The target is a YcfA family protein from Treponema.

Target sequence: MDKKEEKEEVKRIFTGYKRMTPKITRELRRLGIFVVRQRNHVVLSVSDGETRHLVPISSTGGDKRGGLNMARKIISYL

Starting nanobody binder, numbered sequentially along its chain: EVQLVESGGGVVQPGGSLRLSCAASGFTFSNYDMYWYRQAAGIERELIASIDNDGDTNYVDSVKGRFTISRDNSENTMYLQMNSLRAEDTGLYYCASADVAKLSGGEGRLYWGQGTLVTVSS

Predicted starting complex, target first:
């Protein structure tokens, strides 16, 4: 999967995001993105190919824009 | 200043057991979440187990029921008990840590050890 496809998958996963679920956790893992903490905030471990970053995101989504903003934040590290 | 030193890796037969240790220094151990990552040849390292500062644990499905993460805050040490080892568990095992106070603010960083090699082979 190339970088463009990986970024599109992140957008798809977070479209309609309400909360972190086991299904979303498994989908992110296939992209090398790991959920490292889920208390109050969700924290993701995201690789840029050289190092791993800890990326906090909201534990809850609101509307479609909230999910896309989270996706853009994650993508900025890819 | 932050140091994580893994030990306990080695060669073991399928079905065998190993216990890994991660000795930590240079930070207040009880304020940190601790992790084990594993790297097989040709693959990026992947998270396999976590233990937060309160002792709550999480595991990926492939190791659940076989591996047990634990921590001893009085000894500044984290452990991974690995039972029923399989050939697919072969890899370099890394200790990692993160300051809980910095996680929600986007200021968090992962600290890494050098890794300890586990080889499961007949």

Computation, not measurement, supplies every structure here and every verdict on whether a mutation strengthens binding, weakens it or leaves it alone.

The first candidate combines Y35F in the binder's CDR1 with D52G in CDR2. Y35 rests against V36 on a target strand, and D52 forms a salt bridge with R39 in a target loop. The pair comes out far behind the starting design in the prediction, and no reliable binding pose emerges. Phenylalanine keeps the ring but drops the hydroxyl, while glycine removes a negative charge and loosens the backbone. Losing the salt bridge is a plausible cause, though the two effects cannot be separated.

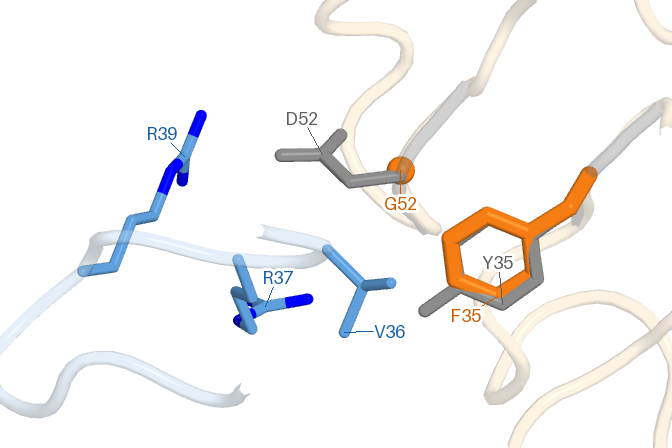
Y35F and D52G, overlaid on the earlier pose near target V36, R37 and R39, with old side chains in gray, new ones in orange and target residues in blue. Here and below, any dashes link polar atoms that lie close in one sampled model; the text follows the consensus of the predictions, so the two can differ.

S104F changes a CDR3 serine that lies against H41 in a target loop. This mutation is expected to reduce affinity relative to the start. The phenylalanine keeps the H41 contact and reaches target P56, while binder D54 gains packing against target R39 and binder L103 against target L54. These added contacts do not explain the result. The ring may carry a cost in fit within this particular sequence.

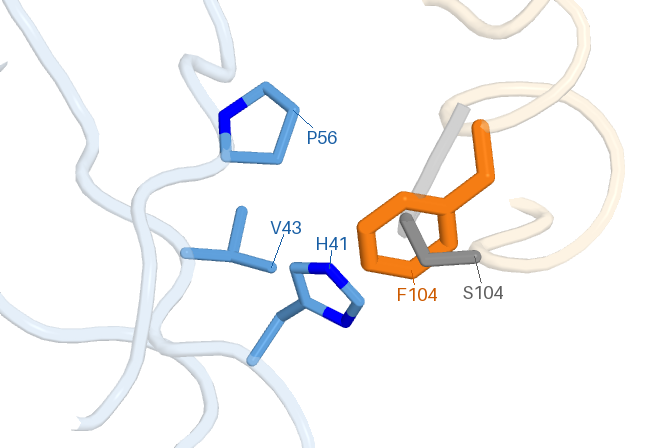
S104F beside target H41, V43 and P56.

Further along CDR3, R109I replaces an arginine that only grazes L54 on a target strand. The prediction puts this candidate far behind the start, without a dependable placement on the target. So faint a contact cannot readily account for the loss. One possibility is that a hydrophobic, beta-branched side chain alters the shape of CDR3, disturbing neighbors such as binder L110, which packs against target L54.

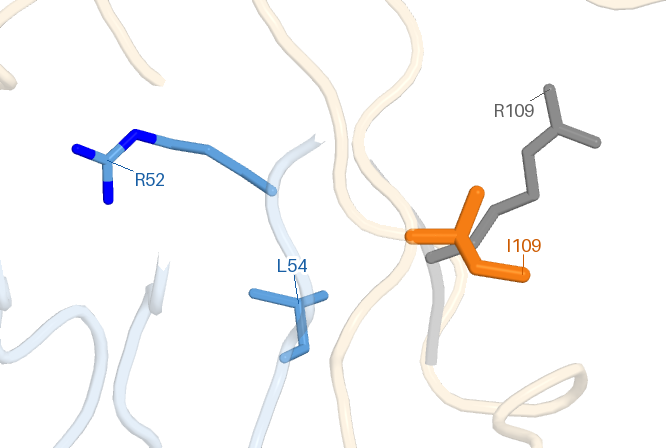
R109I overlaid on the earlier pose, with target R52 and L54.

The next candidate carries two CDR3 mutations, A98W and S104M. A98 lies just within reach of target L54, and S104 touches target H41. Together they are expected to reduce affinity sharply, and the modelled complex is too uncertain for its contacts to be read. Both side chains grow. Tryptophan may need more room than the base of the loop offers, but the methionine could also contribute.

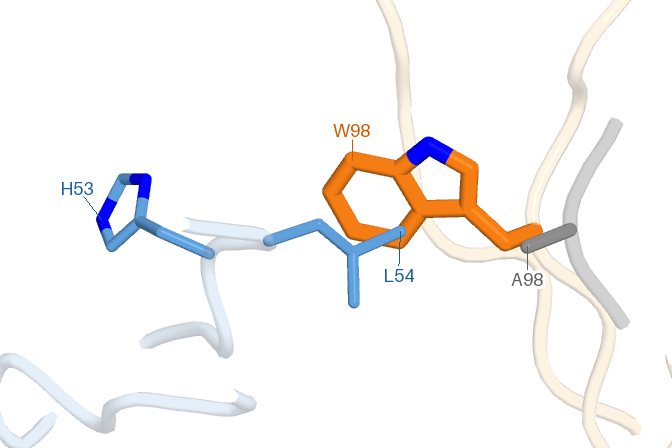
A98W placed on the earlier pose, next to target H53 and L54.

G106A adds a single methyl group to a CDR3 glycine that brushes target P56. It comes out far behind the start in the prediction, with no trustworthy pose. Glycine can adopt backbone angles that other residues find costly, and it fits where there is no room for a side chain. Either property could matter here, even though the residue makes little contact of its own.

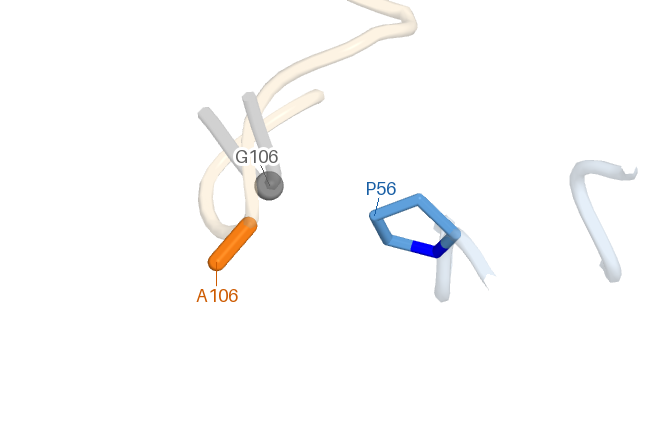
G106A near target P56.

In CDR2, D56G removes an aspartate that forms a salt bridge with target R39. Predicted affinity is essentially unchanged, and the start remains the best design so far. The glycine retains only a marginal contact with R39. Binder D52 and D54 also pair with that arginine in the starting design, so they probably cover for the missing charge.

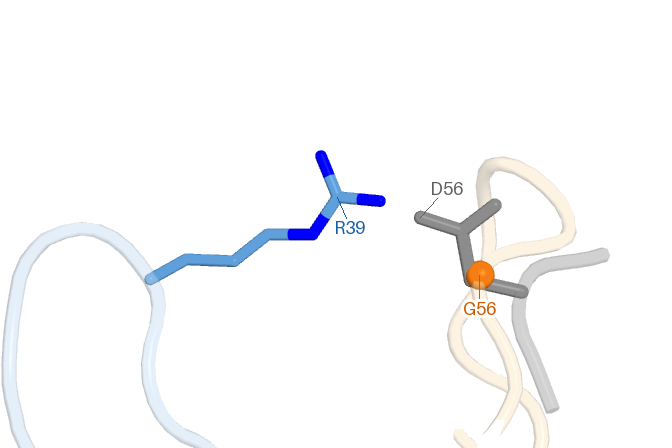
D56G beside target R39.

Another candidate pairs D33S in CDR1 with G106I in CDR3. D33 makes a salt bridge with R37 on a target strand, while G106 sits at the edge of target P56. A large reduction in affinity is expected, and the binder has no well-defined position. Serine cannot replace the aspartate's charge, but alanine alone was already poorly tolerated at position 106. The bulkier isoleucine might explain the whole loss, so this says little about D33 itself.

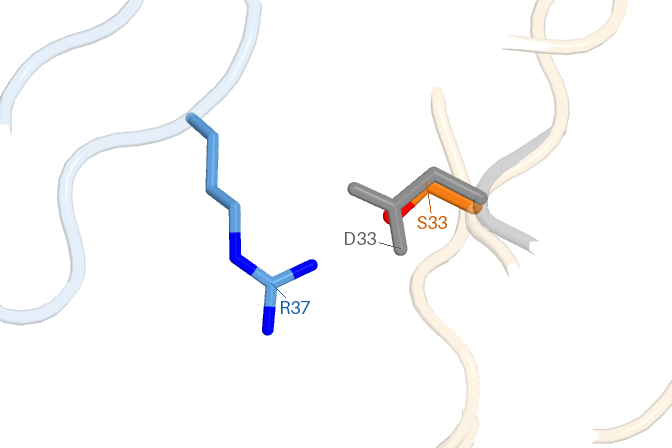
D33S superimposed on the earlier pose, with target R37.

A98L and L110F enlarge two CDR3 residues that face the same target side chain, L54. A98 touches it lightly and L110 packs against it. In the prediction, the combination falls far behind the start and yields no credible complex. The new residues are still hydrophobic, which suggests a problem of size or shape. Crowding around target L54 would also fit the A98W candidate, although neither tests position 98 alone.

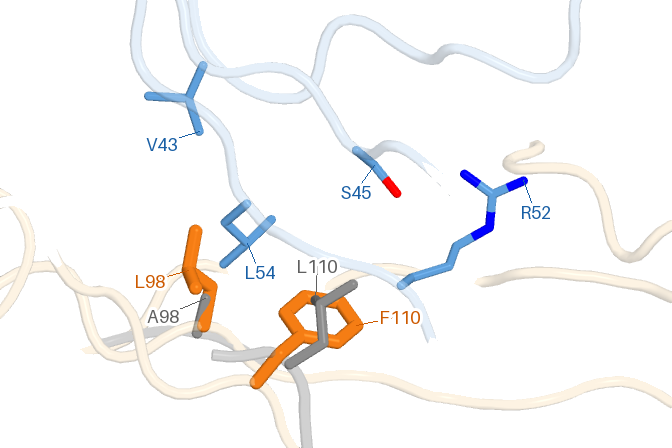
L110F and A98L overlaid on the earlier pose, among target V43, S45, R52 and L54.

Next come D33N in CDR1 and L103I in CDR3. D33 pairs with target R37, and L103 leans on V43 in a target strand. This candidate is expected to reduce affinity greatly relative to the start, and its pose cannot be established. Asparagine nearly matches aspartate in shape but lacks its charge, while isoleucine moves leucine's branch point toward the backbone. The lost charge is a reasonable suspect, though this pair does not isolate it.

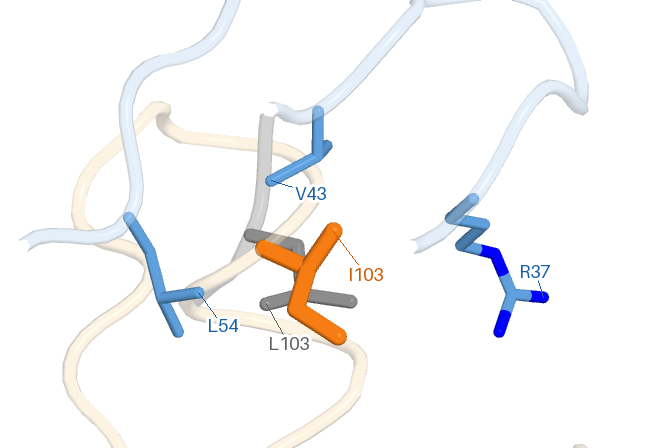
L103I placed on the earlier pose, near target R37, V43 and L54.

S104D and G108A both lie in CDR3, where S104 contacts target H41 and G108 makes a glancing contact with target L54. The candidate comes out far behind the start in the prediction, leaving no reliable interface to inspect. Aspartate may bring a charge into a spot where it is poorly solvated, or alanine may restrict a backbone that needs glycine. Both could be true.

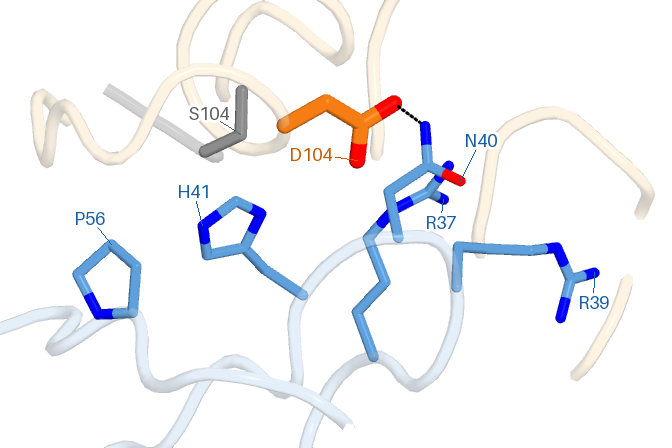
S104D with target R37, R39, N40, H41 and P56.

Y35I in CDR1 is now combined with L103I in CDR3. The original residues each cover a valine on the target's strands: Y35 meets V36, and L103 meets V43. The pair is expected to enhance affinity and becomes the best design so far, so both mutations are carried forward.

I35 still covers target V36, and I103 touches target L54 as well as V43. The CDR2 contacts also rearrange. Binder S50 and N58 gain hydrogen bonds to the target backbone at V36 and V35, respectively, and binder D52 gives up its salt bridge with target R39 and packs against target R37. In CDR3, V100 loses its packing with target R37, and S104 with target H41. A smaller residue at position 35 may let CDR2 settle against the target strand, but neither mutation can take the credit alone. Since L103I is acceptable here, D33N looks the likelier problem in the earlier pairing.

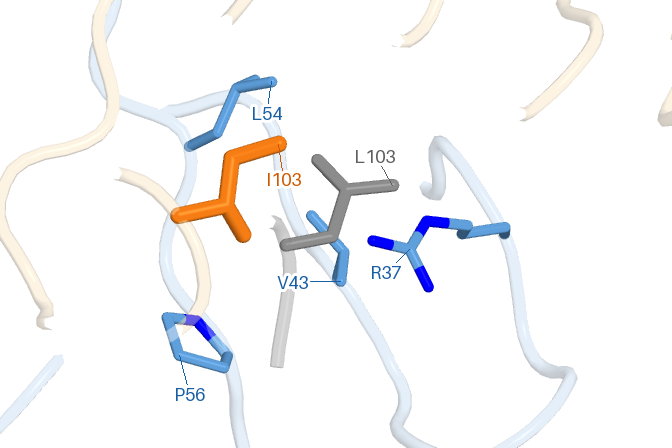
L103I among target R37, V43, L54 and P56.

On this new background, I103F puts an aromatic ring in place of the CDR3 isoleucine that spans target V43 and L54. It comes out behind the best design so far in the prediction. F103 keeps both contacts and extends to target R37, which also gains a hydrogen bond from binder N53. However, the backbone hydrogen bond between binder L110 and target R52 disappears. The larger ring may push CDR3 out of position, costing more than the extra packing returns.

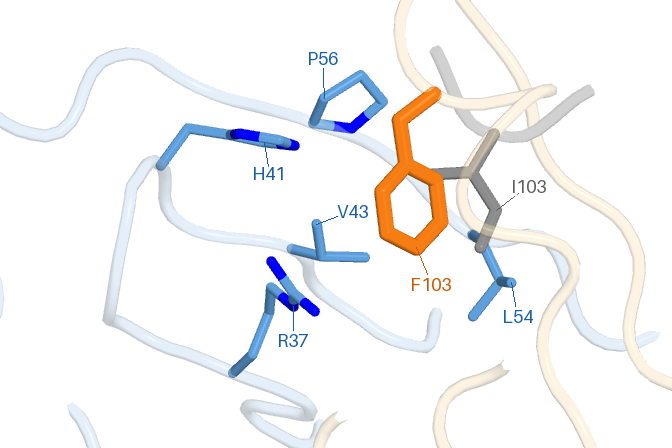
I103F with target R37, H41, V43, L54 and P56.

S104F is tried on the design carrying I35 and I103, where the CDR3 serine has no consistent contact with the target. The prediction places this candidate ahead, and F104 joins the two isoleucines in the best design so far. The ring nestles among target R37, H41, V43 and P56. Target R37 also gains a salt bridge from binder D52 and a hydrogen bond from binder N53.

In the starting design, the same mutation reached only target H41 and P56 and was expected to reduce affinity. The changes at positions 35 and 103 apparently let the ring sit more fully in this patch. A mutation's value can therefore depend on the sequence around it.

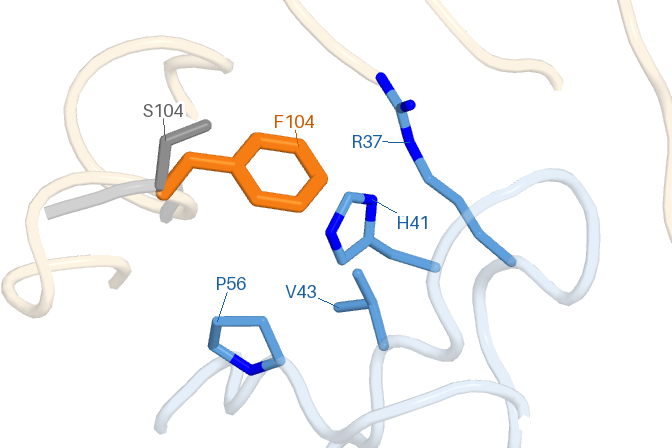
S104F amid target R37, H41, V43 and P56.

V100E introduces a negative charge at a CDR3 valine that now only skims target R37. Compared with the best design so far, it is expected to reduce affinity. E100 does form a salt bridge with R37, and other contacts appear: binder I35 with target L54, binder I103 with target P56, and a hydrogen bond from binder N58 to the backbone of target V36. Yet target R37 loses its packing with binder D52 and its hydrogen bond with binder N53, and I103 slips off target V43. The glutamate probably competes for an arginine that already has good partners.

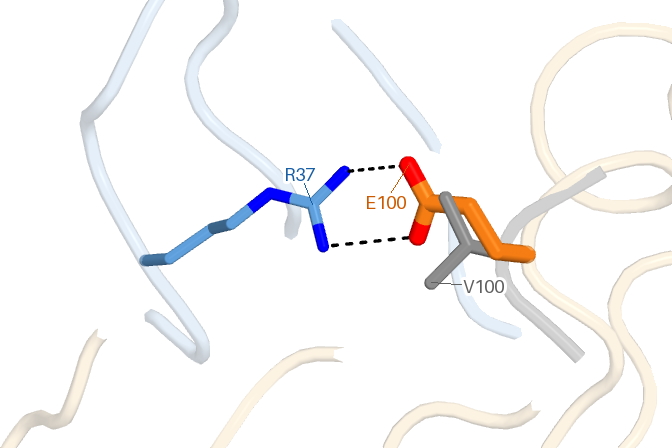
V100E beside target R37.

In CDR2, N58I replaces an asparagine that hydrogen bonds to the backbone of target V35 and to target Q38. The candidate lands far behind the best design so far in the prediction. The binder shifts on the target, and I58 finds no lasting contact. An isoleucine side chain cannot make either hydrogen bond, which suggests that the asparagine's amide helps hold the binder in register along the strand.

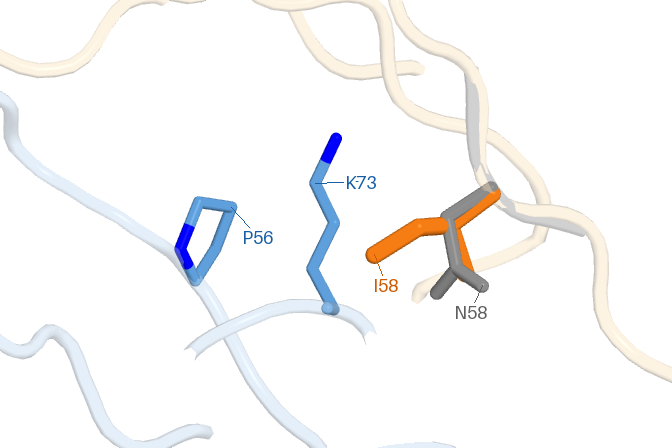
N58I, with the earlier binder overlaid on the new pose and target P56 and K73 drawn.

N58D in CDR2 is paired with F104S in CDR3. N58 bonds to the target at V35 and Q38, while F104 sits against target R37, H41, V43 and P56. A steep reduction in affinity is expected relative to the best design so far, and no convincing pose remains. Aspartate lacks asparagine's side-chain hydrogen bond donor, and serine gives up the ring's packing. The design with S104 and N58 did have a defined pose on this background, so N58D probably adds damage of its own.

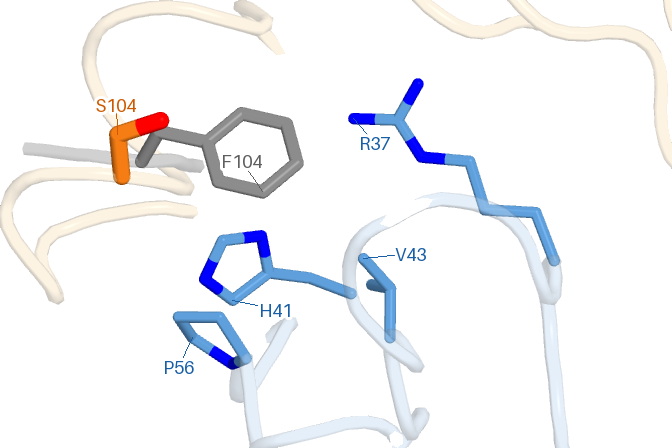
F104S near target R37, H41, V43 and P56.

The best design overall carries Y35I, L103I and S104F. It comes out far ahead of the start in the prediction, and its interface is modelled with confidence.

Its sequence is: EVQLVESGGGVVQPGGSLRLSCAASGFTFSNYDMIWYRQAAGIERELIASIDNDGDTNYVDSVKGRFTISRDNSENTMYLQMNSLRAEDTGLYYCASADVAKIFGGEGRLYWGQGTLVTVSS

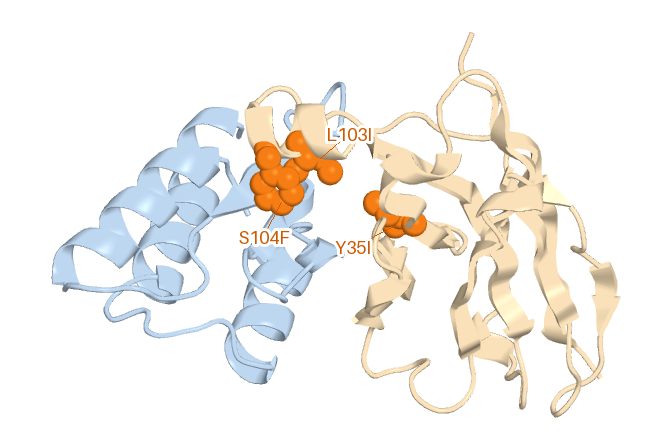
The whole final complex, with the target in pale blue, the binder in pale orange and the side chains that differ from the start as orange spheres.

Against this target, the predictions favor well-fitted hydrophobic side chains across the exposed strands. Binder I35 covers target V36, I103 spans target V43 and L54, and F104 occupies the patch formed by target R37, H41, V43 and P56. These are best treated as a set, because the isoleucines were favored as a pair and the phenylalanine only in their company. Binder A98, L110 and W112 extend the packing over target L54 and R52, and binder G108 and L110 add backbone hydrogen bonds to that strand.

The favored polar arrangement has asparagine at binder position 58, bonding to the target's V35 backbone and Q38, with binder S50 bonding to the backbone of target V36. Binder D33 and D52 supply negative charge around target R37, assisted by binder N53, whereas the salt bridge from binder D56 to target R39 appears dispensable, at least in the starting design. The framework contributes contacts that no candidate tests: Y37, E46 and L47 gather around target F34, and E46 and D61 pair with R29 and R26 on a target helix.

The predictions argue against replacing binder N58 or G106, putting isoleucine in place of R109, enlarging position 103 to phenylalanine, or adding glutamate at position 100. More tentatively, since the evidence comes from paired mutations, they favor keeping the charge at binder position 33, small residues at 98 and 108, and leucine at 110. An added contact is most promising when it leaves the existing packing and hydrogen bonds in place.